The binder, an antibody Fv, covered a mostly helical face of a LysR family transcriptional regulator from Alphaproteobacteria, along with neighbouring loops and short stretches of strand. This surface mixed charged side chains with exposed aromatic ones.

Target sequence: MTDTPQPSLKPILRIHFSGQDRLGRGKMELLEHIRETGSISAAGRAMDMSYRRAWLLISELNHMFREPAVESQRGGQKGGGAALTPFGEELLRRFRGMETTLRAAIADDLDWLEANRSTDDASAEKP

Starting binder: VH: EVQLVESGGGLVQPGRSLRLSCTASGFDFSGADMDWVRQAPGKGLEWVAEIDTMGNSVHTEYAESVKGRFTISRDDSKSIVYLQMNSLRTEDTALYYCTRAEFRFIGSDPAYTMVVWGKGTTVTVSS VL: DIQMTQSPSSVSASVGDRVTITCRASQSIYNYLNWYQQKPGKAPKLLIYKADILESGVPSRFSGSGSGTDFTLTISSLQPEDFASYFCQQAYRLVFTFGGGTKVEME

Modelled complex:
């Protein structure tokens, strides 16, 4: 373990809506992979998740807001891909913007936390 | 004509193991999502496990009641889905169905359905 | 997991009767609900998916309705071949769950 100051702290933003709806890293990462690949199956593989699990996350997103975030380019699975809607693009942009703002706003606190980490064996928990 | 034929059921003592097989024909097995669903005598249906494939990746999901004891697997070259059942309990007694599942799209909105069912194979766990 | 509560557990009916079966989810599943028919000794058969869409080959006397947490399967005029058990299934969450079933039997 190196004692070199490495700002590896990663704050995680998750927004809890009323009910069971959550918006966070997993859904945003999925949106990014869909935009990059045009394919829900490819995005699922990139995240090591099944096609069904990927679609369930998309279905949740598409029900959380007044507009869908993702749609099939041909309206079906066969021969079609997927893309972000204009709403999906804006959602992703705003969420990443919020993450950037959050990290900037708490940078000094993150530095303080890192400076006060244990230096060696103080971690009683092993992987 | 699409067919699913289960086999490997039988009478076993609690704590023992049994391996079910489901042989598929009449469709492109390599791209299909496959599930096991069971029905205890006089009871309703209970989903057990799912296996899919996305290219060379294989993903599995399990009901909590069988997680850690049951393993679903597939051999695409033989068009067979397996269910390895370890540490069997009397409450695992049921008729086990193999199913083929499908996404049905309404526009961009999917529905996951179990469109083809086998006749089932009976597992009885009894002292 | 999402609990699916089906009612009634059984109903006695005659040919020609209108039969209504309800299914309630413990949380919103929007319209991601399937209905299956199971005759004695047979595998289940898909009737309705996405709450209200009939599977190909299913007679129009079957209909589904509802969204959110409350769903209904209706048989407008019961036929002899409709005496069977009926199960709802949510397909919104990863772990699929089924209702306890409703047995429709001859009066």

All structures and binding outcomes here were computed predictions, not experimental measurements. Numbering is sequential along each chain. Binder residues are marked VH or VL, and unmarked residues belong to the target. Each variant was compared with the parent sequence, the best design up to that point.

## Variant 1: VL Y30A

Predicted binding with VL Y30A worsened. The tyrosine in CDR-L1 had rested against the target's His63. Alanine still touched it, but nearby VL Tyr32 lost its hydrogen bond to that histidine, suggesting that the larger ring had helped align the pair. The swap was dropped.

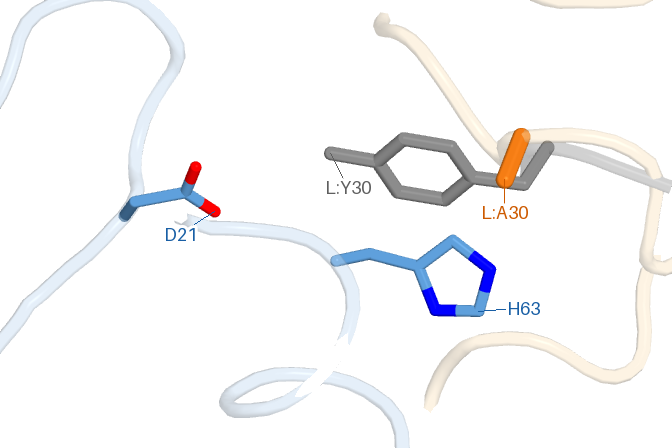
VL Y30A beside Asp21 and His63, with the old side chain gray, the new one orange and target residues blue. The close-ups each come from a single predicted structure, whose polar contacts are dashed; some don't hold up in repeat predictions, and the text doesn't count them.

## Variant 2: VH F103D and VL Y30I

The binder carrying VH F103D and VL Y30I fell far short of the parent sequence in predicted binding and was discarded. VH Phe103, in CDR-H3, had lain against Tyr51, Arg52 and Trp55, and VL Tyr30 against His63. The new complex could not be modelled reliably. Aspartate might seem a good partner for Arg52, but it offers little surface to the flanking aromatics and is costly to bury. Either swap could have contributed.

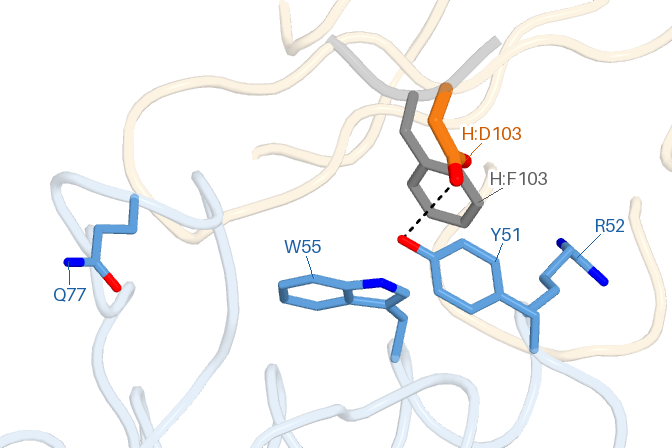
VH F103D with Tyr51, Arg52, Trp55 and Gln77.

## Variant 3: VH P110H

The predicted effect of VH P110H on binding was favorable. Histidine met Trp55 as the CDR-H3 proline had, while VH Ser108 stopped packing against Glu71 and Ser72. A flat, polar ring may have suited the exposed tryptophan better, although the contacts did not clearly explain the gain. This variant became the parent sequence.

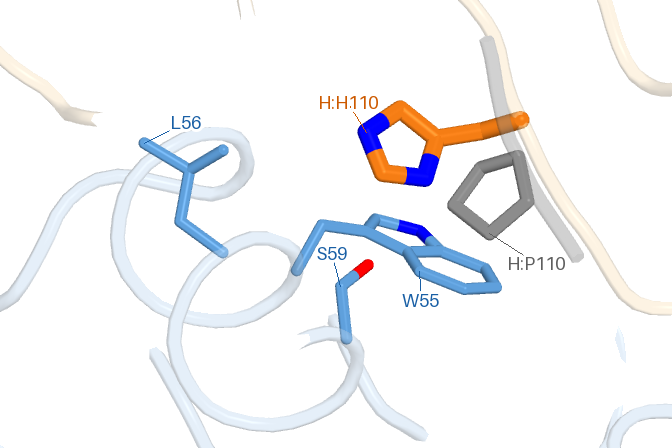
VH P110H with Trp55, Leu56 and Ser59.

## Variant 4: VH F103Q and VL Y30R

With VH F103Q and VL Y30R, predicted binding worsened sharply. The rings that had covered Tyr51, Arg52, Trp55 and His63 were gone again, and no trustworthy arrangement emerged. Flexible polar side chains probably replaced that packing poorly, though the two effects could not be separated. Neither swap was kept.

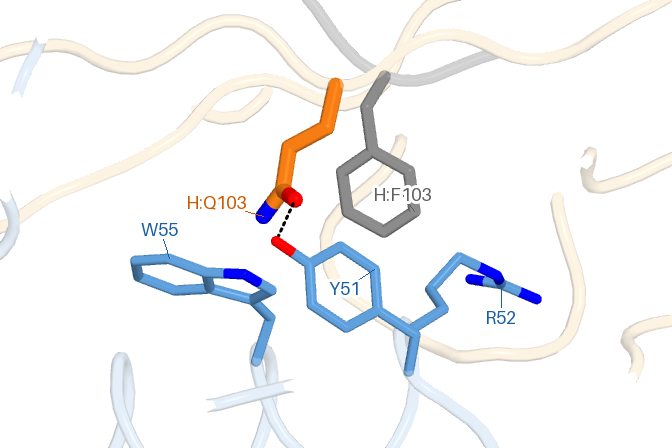
VH F103Q with Tyr51, Arg52 and Trp55.

## Variant 5: VH E50Q

The binder carrying VH E50Q was predicted to bind far less well than the parent sequence. The CDR-H2 glutamate had formed a salt bridge with Arg52. Glutamine, similar in shape but neutral, kept the packing and made a hydrogen bond instead. VH Asp35 picked up a salt bridge to Arg52, while VH His59 lost its hydrogen bond to Asp48. The exact placement of the negative charge apparently mattered, and glutamate stayed.

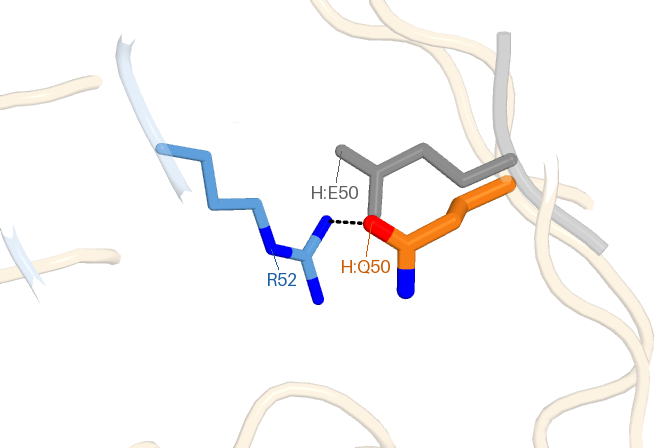
VH E50Q with Arg52.

## Variant 6: VL Y32N

VL Y32N had an unfavorable effect on computed binding. The CDR-L1 tyrosine had hydrogen bonded to Ser59 and His63 and leaned on the latter. Asparagine only grazed both, probably because it was too short to bring its polar group within reach. The tyrosine was retained.

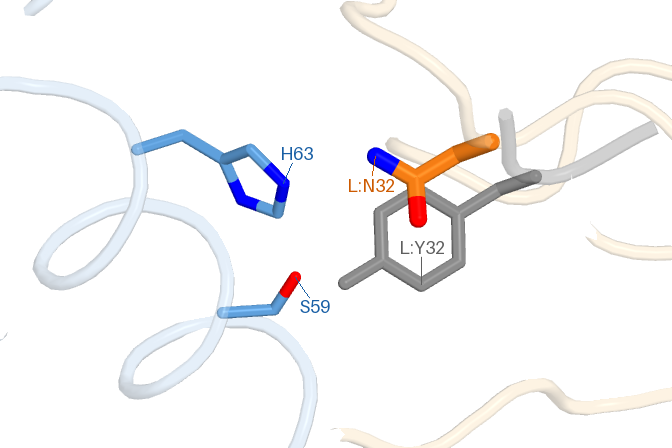
VL Y32N with Ser59 and His63.

## Variant 7: VH G31S and VL Y30K

Modelled binding with VH G31S and VL Y30K worsened greatly, and both were dropped. VH Gly31, in CDR-H1, had made no consistent contact, whereas VL Tyr30 had touched His63. The variant could not be placed on the target with confidence. Every variant lacking that tyrosine had fared worse, which cast suspicion on the lysine without clearing the serine.

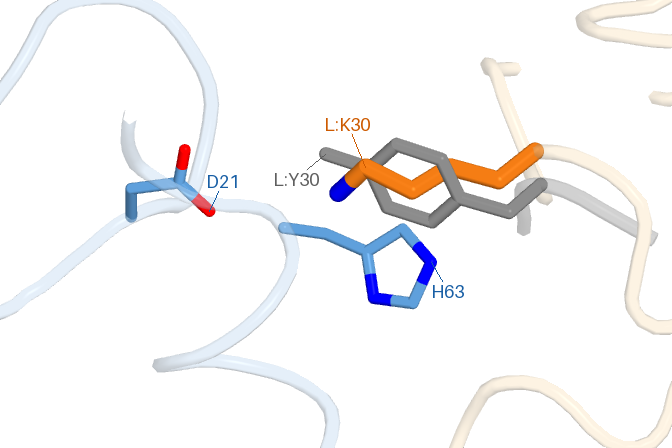
VL Y30K with Asp21 and His63.

## Variant 8: VH M54L and VH H110Q

The binder carrying VH M54L and VH H110Q roughly matched the parent sequence in predicted binding. In CDR-H2, methionine had contacted Ser41 and Tyr51, and leucine shifted to Gly44 and Arg45. Glutamine preserved the histidine's contact with Trp55 and added packing and a hydrogen bond to Tyr51. Elsewhere, VH Phe105 moved from Trp55 to Gly75 and Gly76, and VL Tyr32 lost its hydrogen bond to His63. Gains and losses may have cancelled, and neither swap was adopted.

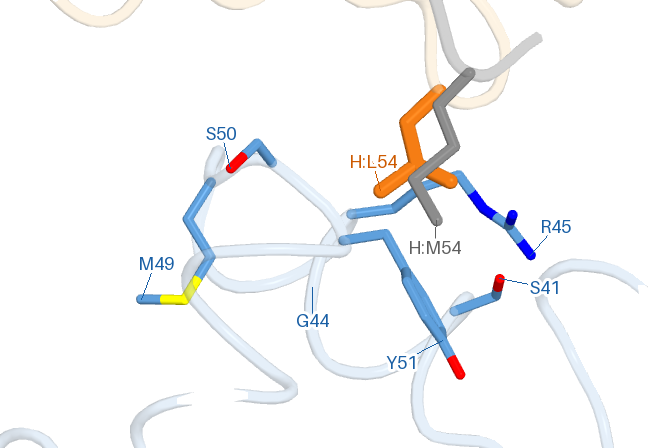
VH M54L with Ser41, Gly44, Arg45 and Tyr51.

## Variant 9: VH F105G and VL Y32H

The computed effect of VH F105G with VL Y32H was strongly unfavorable. The CDR-H3 phenylalanine had covered Tyr51 and Trp55, whereas glycine made no lasting contact. The histidine kept the tyrosine's hydrogen bonds to Ser59 and His63 but packed against Trp55 instead of His63. Losing the phenyl ring and loosening the loop seemed the likelier cause, though neither swap was tested alone. Both were discarded.

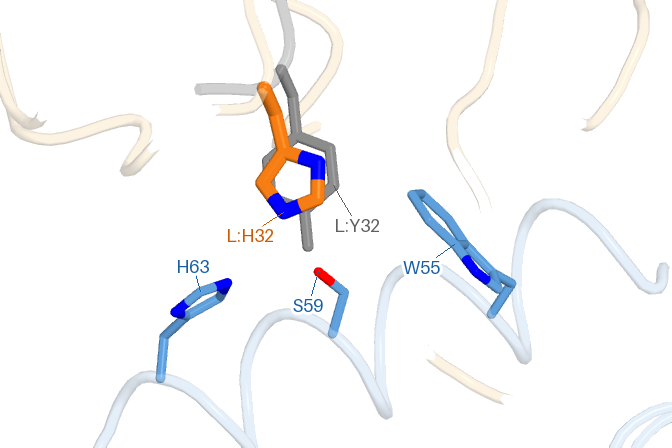
VL Y32H with Trp55, Ser59 and His63.

## Variant 10: VH G31D and VL R93S

Predicted binding with VH G31D and VL R93S held about level. Aspartate merely brushed Lys78, where glycine had lacked a stable contact. In CDR-L3, serine gave up the arginine's salt bridge to Glu60 and hydrogen bonded to Arg52 through its own backbone. That bridge may have been dispensable, or offset by new packing from VH Phe105 and VL Tyr32. The parent sequence stood.

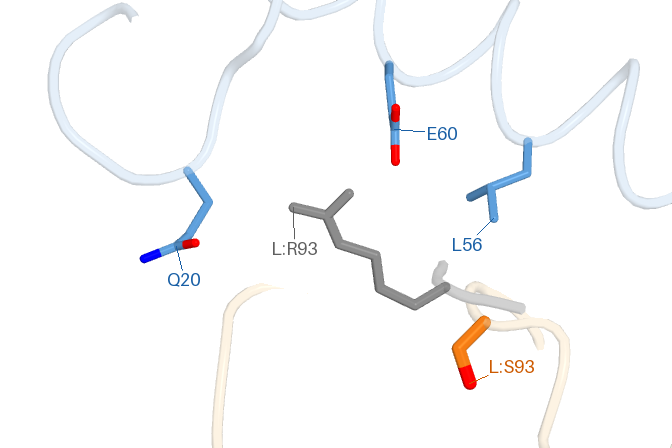
VL R93S with Gln20, Leu56 and Glu60.

## Variant 11: VH F103Y and VL F96L

The binder carrying VH F103Y and VL F96L outperformed the parent sequence in modelled binding. Tyrosine kept a ring against Tyr51 and Arg52, lost the Trp55 contact and added a hydrogen bond to the backbone of Arg52. In CDR-L3, leucine touched Arg52 as phenylalanine had. VH His59 also gained contacts with Asp48. Adding a hydroxyl while keeping the ring plausibly helped, but the credit could not be divided. Both swaps were carried forward.

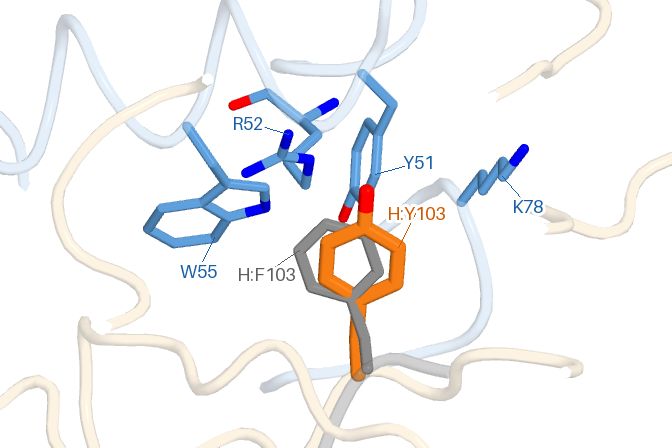
VH F103Y with Tyr51, Arg52, Trp55 and Lys78.

## Variant 12: VH G31E

VH G31E had essentially no effect on predicted binding. In the current parent sequence, the glycine's backbone hydrogen bonded to Lys78. Glutamate lost that bond and found no regular partner despite its complementary charge, suggesting that this contact contributed little. The swap was not adopted here.

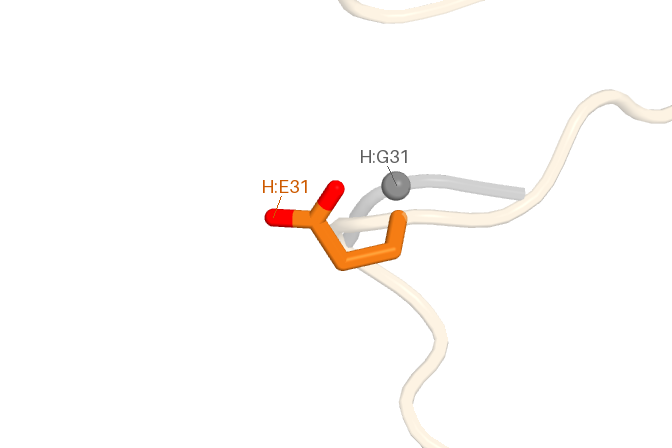
VH G31E, with no target residue close enough to be drawn.

## Variant 13: VH G31E and VH T53G

Computed binding with VH G31E and VH T53G stayed about the same. Glutamate again gave up the glycine's backbone bond and only skimmed Gln77 and Lys78. Removing the CDR-H2 threonine ended a faint contact with Lys78, and VH Met54 drew away from Ser41 and Arg45. These contacts appeared peripheral, and the parent sequence was unchanged.

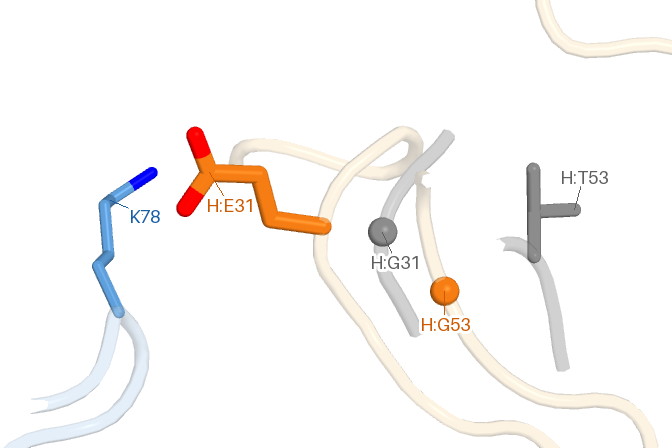
VH G31E and VH T53G with Lys78.

## Variant 14: VH G31E and VH S57K

The binder carrying VH G31E and VH S57K was predicted to bind better than the parent sequence. The CDR-H2 serine had hydrogen bonded to Asp48, and the longer, positive lysine both packed against it and formed a salt bridge. Glutamate remained at the fringe of Gln77 and Lys78. Elsewhere, VH Ser108 gained a hydrogen bond to Ser72, while VH His59 and VH His110 lost theirs to Asp48 and Ser59, respectively. Since VH G31E alone had been neutral, the lysine most likely supplied the gain. Both swaps were kept.

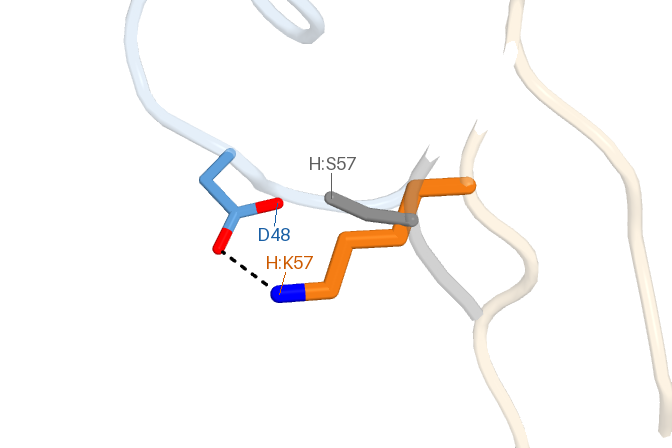
VH S57K with Asp48.

## What the target wants from a binder

Variant 14 was the best design, with a confidently modelled interface and far better predicted binding than the start. It carried VH G31E, VH S57K, VH F103Y, VH P110H and VL F96L.

Final sequence: VH: EVQLVESGGGLVQPGRSLRLSCTASGFDFSEADMDWVRQAPGKGLEWVAEIDTMGNKVHTEYAESVKGRFTISRDDSKSIVYLQMNSLRTEDTALYYCTRAEYRFIGSDHAYTMVVWGKGTTVTVSS VL: DIQMTQSPSSVSASVGDRVTITCRASQSIYNYLNWYQQKPGKAPKLLIYKADILESGVPSRFSGSGSGTDFTLTISSLQPEDFASYFCQQAYRLVLTFGGGTKVEME

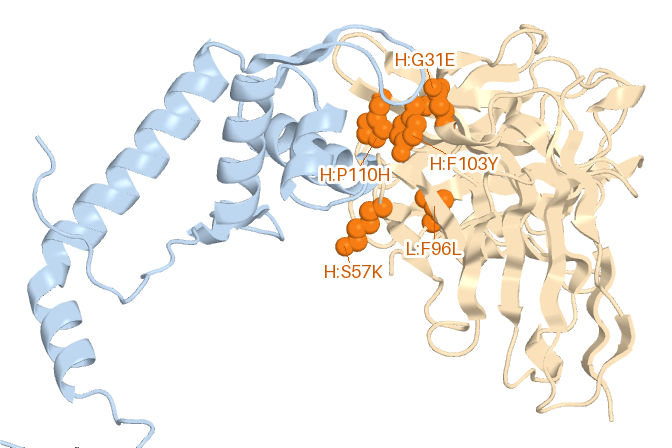
The final complex, with the target pale blue, the binder pale orange and side chains that differ from the start as orange spheres.

The predictions favored an interface centred on Arg52, with a negative charge at VH 50, an aromatic ring at VH 103 and packing from VH Tyr112, VL Leu94 and VL Leu96. Beside Trp55, they favored phenylalanine at VH 105 and histidine over proline at VH 110. Tyrosines at VL 30 and VL 32 suited the patch around Ser59 and His63, and a positive side chain at VH 57 suited Asp48.

The changes to avoid were neutralizing VH Glu50, shortening either CDR-L1 tyrosine and, judging from paired swaps, removing the rings at VH 103 or VH 105. VH 53, VH 54 and VL 93 tolerated the swaps tried, and VH 31 accepted acidic side chains without a clear predicted benefit.